# A nanobody against an HTH bat-type domain-containing protein

The target is an HTH bat-type domain-containing protein from Halobacteria.

Target sequence: MFGSTDAGVGRIYSVTPMPHAELTLTIPEEIWIGDVSRAYDDATFRILSALPGEDAGVGLAEITSDDLPAVLRDIENRESVTTLEILSHRDDSALVQFETSMPLLLFPVQGSGVPLEMPFTLSDGEAVWEISAPQERLSELGEQLEEFGISFSVDRIQQHLETEQVLTESQLELVQEAIDAGYYDTPRECSLTDLADRVGIAKSTCSETLHRAEEQILKQFVSDHPAR

Starting nanobody, numbered sequentially: EVQLVESGGGLVQAGGSLGLSCSASGLTFKVLIMGWYRQAPGKQREFVARIPDFGLANYADTVKGRFTISRDNAKNTVYLQMNSLKPEDTAVYYCSSLTSNMERYWGQGTLVTVSS

Folding the sequences together gives this model.
Amino acid sequence: MFGSTDAGVGRIYSVTPMPHAELTLTIPEEIWIGDVSRAYDDATFRILSALPGEDAGVGLAEITSDDLPAVLRDIENRESVTTLEILSHRDDSALVQFETSMPLLLFPVQGSGVPLEMPFTLSDGEAVWEISAPQERLSELGEQLEEFGISFSVDRIQQHLETEQVLTESQLELVQEAIDAGYYDTPRECSLTDLADRVGIAKSTCSETLHRAEEQILKQFVSDHPAR
Amino acid sequence: EVQLVESGGGLVQAGGSLGLSCSASGLTFKVLIMGWYRQAPGKQREFVARIPDFGLANYADTVKGRFTISRDNAKNTVYLQMNSLKPEDTAVYYCSSLTSNMERYWGQGTLVTVSS
């Protein structure tokens, strides 16, 4: 049995703040993916995976465009694109694997050691990145981007240890109990009174706690998915 | 083993010119960026100029228009032409290279002294 417990693992740890940053990068001219995406401004590159190689970078991307054959032909003709393989194709999109001798965006990631979230989107010479890393690595990433001549803007940054928590622990526990009891089902399988009794609190406390939790959840959802 | 060797440092009067060079040897990876940094006594090392394999050279504001960086990729050599030198340019100048495996190398530095 290799299922040893973790009871002693957390004895000496320091808590490191883990900011989350959203960046928009501007790809310099004469870099193939930036130039192609600018030349075909309806083209969207969804970068699903990217890995460094010995003398090249390898990428897996979904490319969408109204003029997909022209986009793919342009990519294939770029000197810095050494291989382009079409893995699947339908309608106005294709899944491609490419090799490039100039994997510009990989260098700052390697130099800073940040875990870049995939997939990311590149269009019209801009890439949108999401990164969660210690502040020191985020600062190093910025320095690396600047050194490689990659302009960027910080669209959003969250720096608190609890920035990813929408609900307090007590709010989350109550919401979980409400879900389990069927309070949020249609038709409802648990009344507010039944829920309050189940968790051992006053009905008014239960009502207020759920309302505050619902407020946080709904406001966060709308913020993340704004109506147009 | 990668080694960067600077040369060309020395004493020059204000308003004068001086050319620095730096040769890199022992390279097994492509050199992506070569550059120059400087450190005056009692100050932190500061950026002077860089030139990537791609794109345009970049300069610190304090040297724009006076300094020119160039490179010879065949010789793995970077140059810094310094014109209209000022006493404030007095520092030890360090060569830097960044290779495709994301390793950074530094030279030992060459002293430039600009007298009034």

Every structure and verdict here reflects a model's computed view of the interface, and none comes from a laboratory measurement.

## CDR3 and the target helix at E147 and F148

What happens with L98->K, which puts a positive charge in place of a leucine in the binder's CDR3?

Prediction: Affinity is expected to stay about the same, so the starting design remains the parent, the design on which the next candidate is built.

Binder L98 rests against target F148. Lysine keeps that contact, lies along target E147 and forms a salt bridge with it, and donates a hydrogen bond to target Q144. New polar contacts need not bring a net gain, and here the cost of stripping water from the charged groups may offset them.

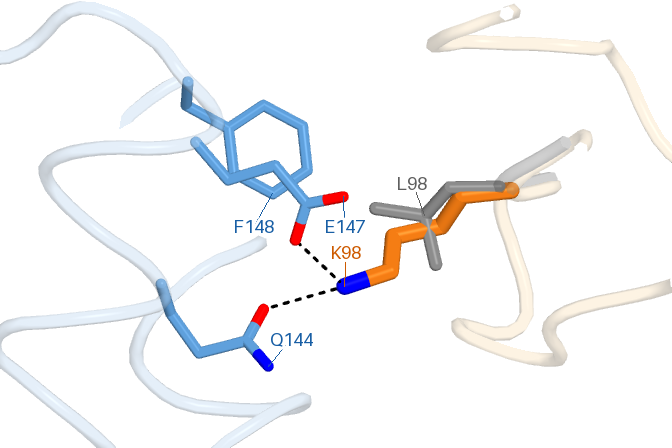
Binder change L98->K beside target Q144, E147 and F148, with the old side chain in gray, the new one in orange and target residues in blue. These views use one predicted model apiece and draw its polar contacts as dashes; the text goes by what most predictions agree on, which may be fewer bonds.

## CDR1 and CDR2 between target S101 and F148

How does the binder respond to K30->R in CDR1 together with P52->I in CDR2?

Prediction: The pair is predicted to strengthen binding, and this candidate becomes the parent.

Binder K30 only grazes target M102, whereas R30 hydrogen bonds to the backbone of target S101. Binder P52 has no lasting contact with the target, whereas I52 reaches target F148. Arginine is well suited to bonding with backbone carbonyls, and isoleucine offers an aromatic ring a nonpolar surface. Either or both could account for the gain.

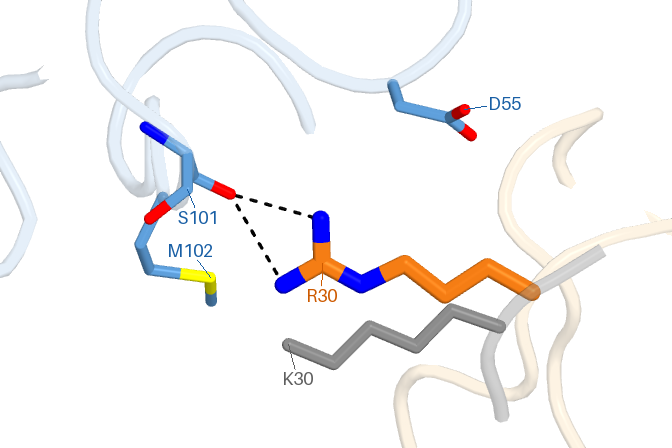
Binder change K30->R near target D55, S101 and M102.

## The nonpolar surfaces at target F148 and M102

What does an aromatic ring do in the binder's CDR3, through L98->F?

Prediction: This candidate is far less likely to bind, by the model, and the parent stays.

Leucine sits against target F148, but with phenylalanine the model cannot place the binder reliably, so there are no new contacts to read. Aromatic rings often pair well, though only with enough room and the proper angle. A broad, rigid ring may simply not fit here.

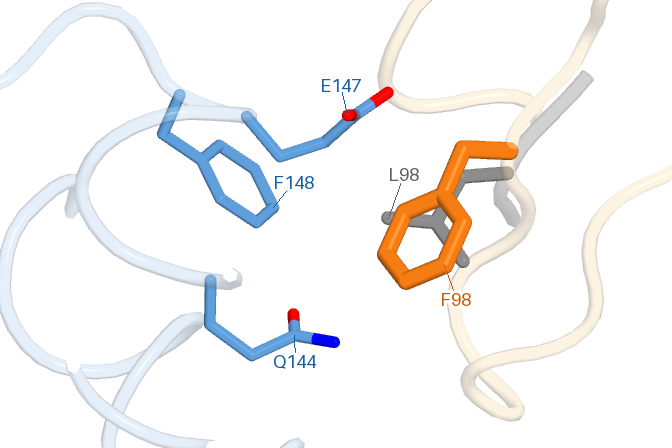
Binder change L98->F with target Q144, E147 and F148.

Suppose the negative charge in the binder's CDR2 moves along by one position, with D53->S and F54->D. What follows?

Prediction: These changes are expected to reduce affinity sharply, and neither is kept.

Serine at binder position 53 brushes target M102 just as aspartate does. At position 54, aspartate still meets that methionine, but it presents a small charged group where there was a large nonpolar ring. The binder's own M102, in CDR3, also loses contact with target F148. Removing the ring is a plausible cause, although this candidate does not separate the two changes.

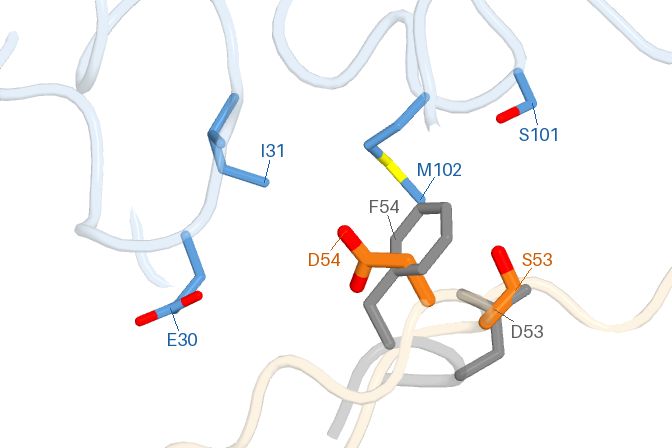
Binder changes F54->D and D53->S with target E30, I31, S101 and M102.

## Around the acidic side chain of target E147

What if the binder gains a positive charge in CDR2 with N58->K and gives one up in CDR3 with R104->G?

Prediction: Binding is predicted to weaken greatly, so the parent is unchanged.

In the parent, binder N58 skims target E146, E147 and G149, and binder R104 forms a salt bridge with target E147. The candidate yields no trustworthy arrangement of the complex. Glycine cannot make that bridge and may loosen the loop, but the new lysine could share the blame.

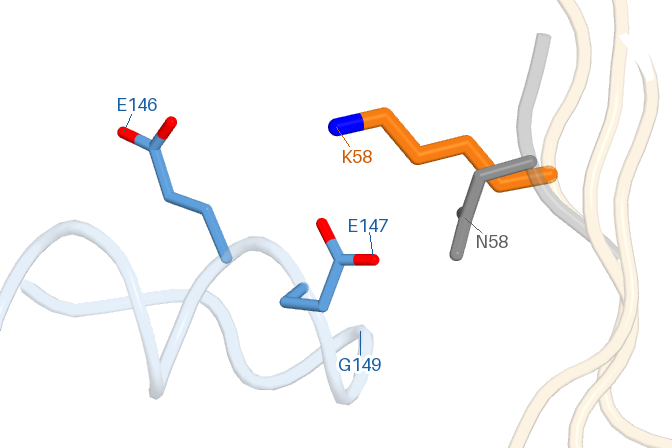
Binder change N58->K near target E146, E147 and G149.

Does the kind of positive charge matter, as in the binder change R104->K?

Prediction: Lysine is expected to reduce affinity, and R104 stays.

Like arginine, lysine forms a salt bridge with target E147, and it also lies against that residue. Elsewhere, binder R30 gains a hydrogen bond to the backbone of target E54, while binder M102 leaves target F148. Since the charge pairing survives, the result suggests that arginine's longer reach or flat guanidinium group positions CDR3 more favorably.

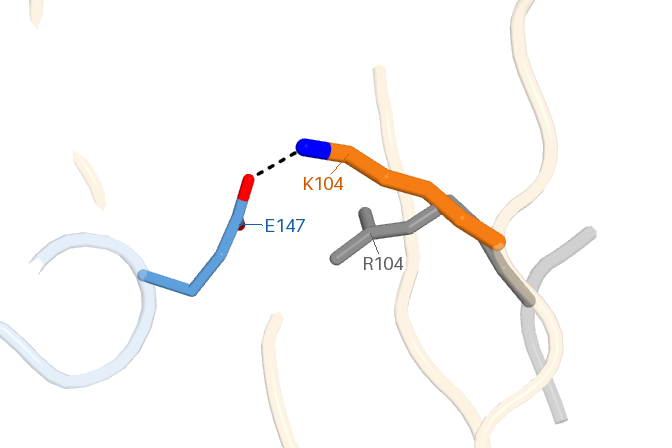
Binder change R104->K beside target E147.

What comes of I33->R in the binder's CDR1, combined with I52->L in CDR2?

Prediction: By the model, the candidate is much less likely to bind, and both isoleucines are retained.

Binder I33 lies across target E147 and F148. Arginine stays against E147, adding a salt bridge and a hydrogen bond to its backbone, but gives up F148. Binder M102 loses that ring too, while L52 touches it as I52 does. Nonpolar cover for target F148 may be worth more than another charge pair, though leucine's different branching could also contribute.

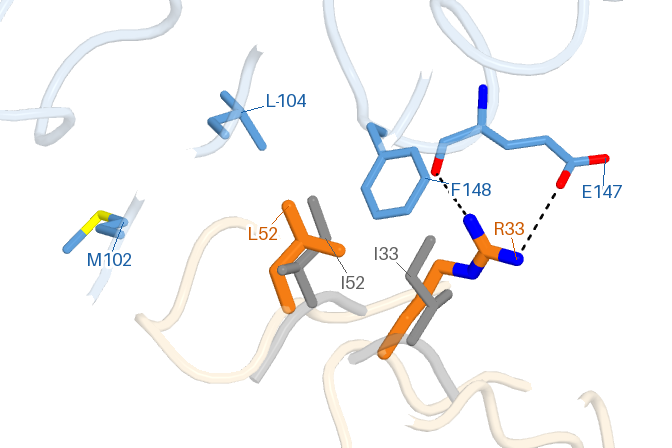
Binder changes I33->R and I52->L with target M102, L104, E147 and F148.

How does L98->K fare in a parent that now carries R30 and I52?

Prediction: This time the change is expected to enhance affinity, and the candidate becomes the parent.

Where binder L98 meets only target F148, K98 again adds contact and a salt bridge with target E147, plus a hydrogen bond to target Q144. These are the same contacts it makes in the starting design, so they do not explain the different outcome. Perhaps R30 and I52 seat the binder so that lysine's interactions count for more. A change that is neutral in one background can be worth testing in another.

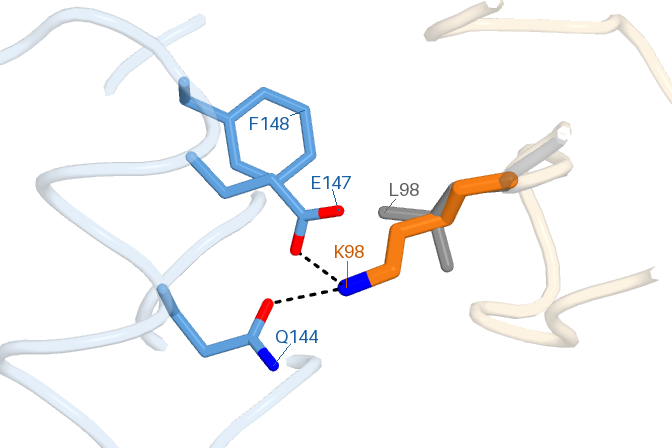
Binder change L98->K alongside target Q144, E147 and F148.

## CDR2 along target P28, M102 and G149

What is the effect of L56->K, a charged side chain for a nonpolar one in the binder's CDR2?

Prediction: Modelled affinity is essentially unchanged, and the parent keeps L56.

The leucine touches target P28 and G149. Lysine stays against G149 and hydrogen bonds to its backbone, but lets go of P28. The polar gain and the nonpolar loss may roughly cancel.

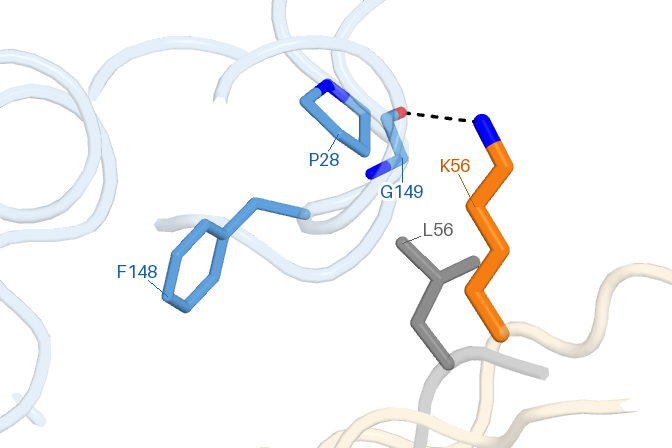
Binder change L56->K with target P28, F148 and G149.

And D53->E, which lengthens a binder side chain by one methylene while keeping its charge?

Prediction: Glutamate is predicted to strengthen binding, and it is carried forward.

Binder D53 makes only glancing contact with target M102, while E53 settles against it. Binder F54 also gains contact with target P28, and the backbone of binder S100 forms a hydrogen bond with target Q110. With the charge constant, the likely benefit is extra reach toward the methionine, perhaps with a small shift across the interface.

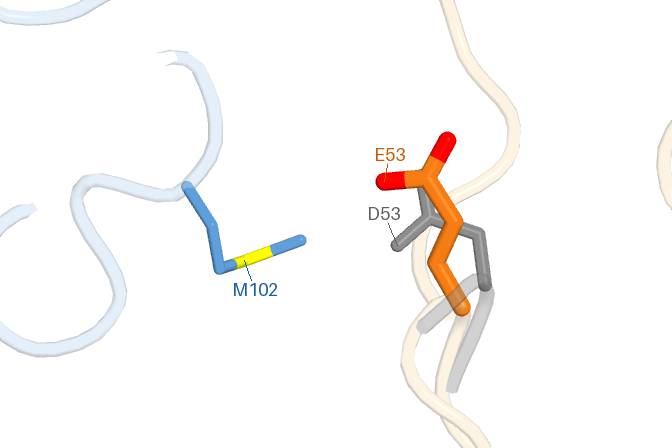
Binder change D53->E beside target M102.

What does N58->I do, replacing an amide in the binder's CDR2 with a branched hydrocarbon?

Prediction: The model makes this candidate more likely to bind, and it takes over as the parent.

Binder N58 lightly brushes target G149 in the outgoing parent. Isoleucine brushes target E146 and E147 as well, and binder F54 gains contact with target E30. Such faint contacts at position 58 do not explain the gain well, and the effect may be indirect, through the shape of CDR2.

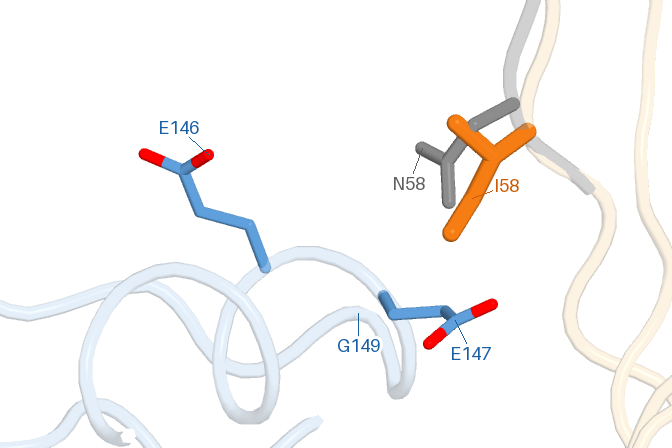
Binder change N58->I near target E146, E147 and G149.

How does an aliphatic side chain compare with an aromatic one in the binder change F54->L?

Prediction: Leucine is predicted to weaken binding, so F54 remains.

The phenylalanine spreads over target P28, E30, I31, M102 and L104, while leucine reaches only M102. Binder I58 comes to rest on target G149, evidently without making up the difference. Being nonpolar seems insufficient at position 54, where the ring's breadth lets it span separate stretches of the target chain.

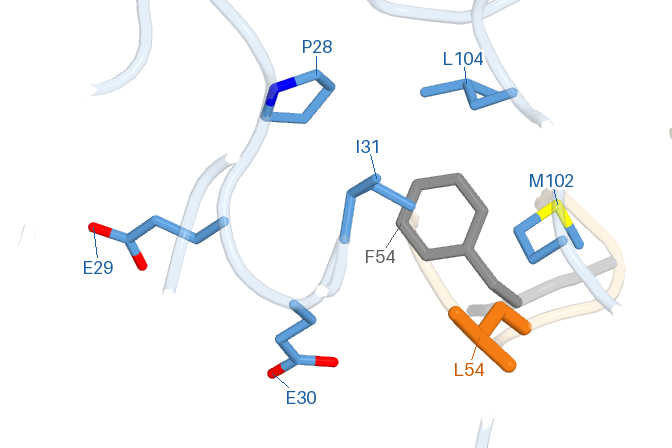
Binder change F54->L with target P28, E29, E30, I31, M102 and L104.

## The target loops at D55 and S101

What results from returning to lysine with R30->K in the binder's CDR1 while making E53->Y in CDR2?

Prediction: Together they are expected to reduce affinity, and the parent stands.

Binder R30 hydrogen bonds to the backbones of target D55 and S101, whereas lysine leans on target M102 instead. Tyrosine keeps glutamate's contact with that methionine and adds a hydrogen bond to its backbone. Meanwhile, binder F54 loses target E30 and binder L56 loses target P28. The cost could lie in the missing arginine bonds, in a bulky tyrosine displacing CDR2, or in both.

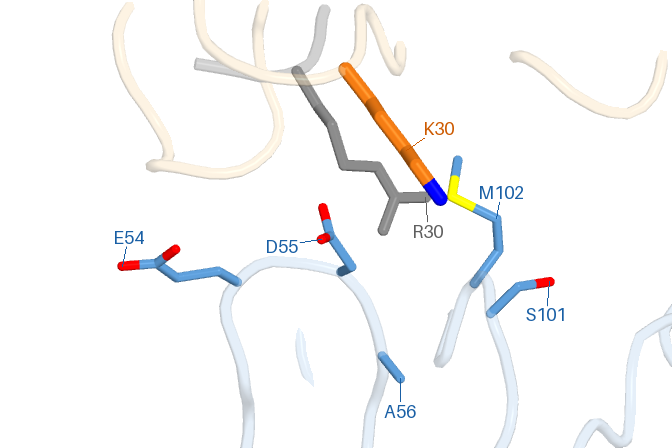
Binder change R30->K with target E54, D55, A56, S101 and M102.

## The target helix at F107 and Q110

What happens when a short side chain in the binder's CDR3 becomes a long one, with S100->R?

Prediction: The candidate is about as likely to bind as the parent, by the model, and S100 is kept.

Serine's side chain just reaches target Q110. Arginine hydrogen bonds to Q110 and to the backbone of target G53, and lies against target F107. The added contacts bring no clear benefit, possibly because immobilizing a long, well-hydrated side chain has its own cost.

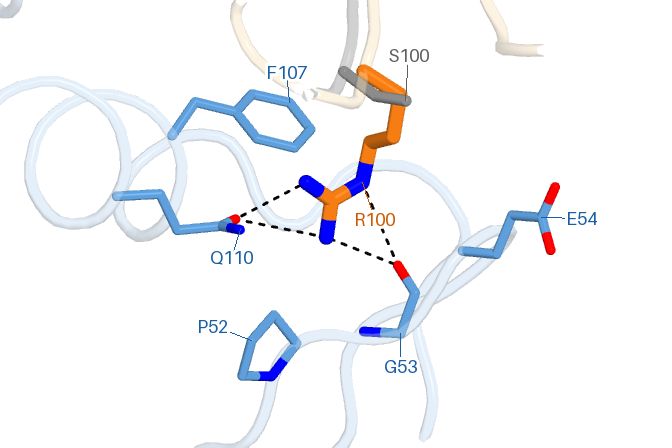
Binder change S100->R with target P52, G53, E54, F107 and Q110.

Does the position of a branch matter in the binder's CDR1, as in L32->I?

Prediction: Little difference in affinity is expected, and the parent retains L32.

Both side chains sit against target F107 and F148. They match in size and nonpolar character, and this site appears to accept either shape.

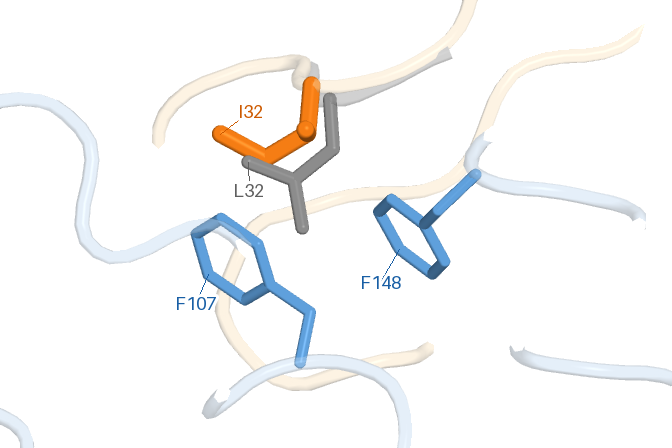
Binder change L32->I beside target F107 and F148.

## The whole interface

The best design carries K30->R, P52->I, D53->E, N58->I and L98->K, and it is predicted to bind far more strongly than the starting nanobody, with a confidently modelled interface.

Final sequence: EVQLVESGGGLVQAGGSLGLSCSASGLTFRVLIMGWYRQAPGKQREFVARIIEFGLAIYADTVKGRFTISRDNAKNTVYLQMNSLKPEDTAVYYCSSKTSNMERYWGQGTLVTVSS

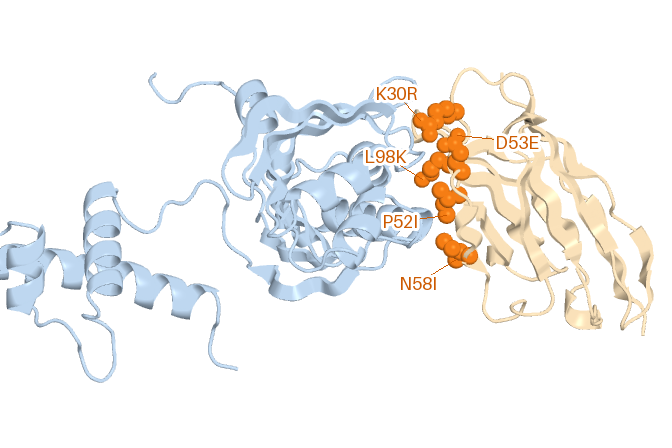
The final complex, with the target in pale blue, the binder in pale orange and side chains that differ from the start as orange spheres.

The predictions favor a binder that surrounds target F148 with aliphatic side chains: leucine or isoleucine at 32, and isoleucine at 33 and 52. Binder L32 and M102 cover target F107 nearby. Target E147 is best met by salt bridges from binder K98 and R104, with binder R50 bonding to the backbones of target E146 and E147. The benefit of K98 appears only once R30 and I52 are present.

Toward the target's loops, the predictions favor a broad aromatic ring at binder position 54, glutamate at 53 against target M102, and isoleucine at 58 on the rim. Arginine at 30 supplies hydrogen bonds to the target backbone, although positions 30, 33 and 52 are judged only through paired changes. Binder positions 56 and 100 tolerate the positive charges tried, without gain.

By the model, the single changes to avoid in the binder are phenylalanine at 98, leucine at 54 and lysine at 104. Paired changes also warn against putting a charge at 33 or 54, or glycine at 104. Overall, the predictions favor adding polar contacts only where the nonpolar cover of target F148 and the patch around target M102 stays intact.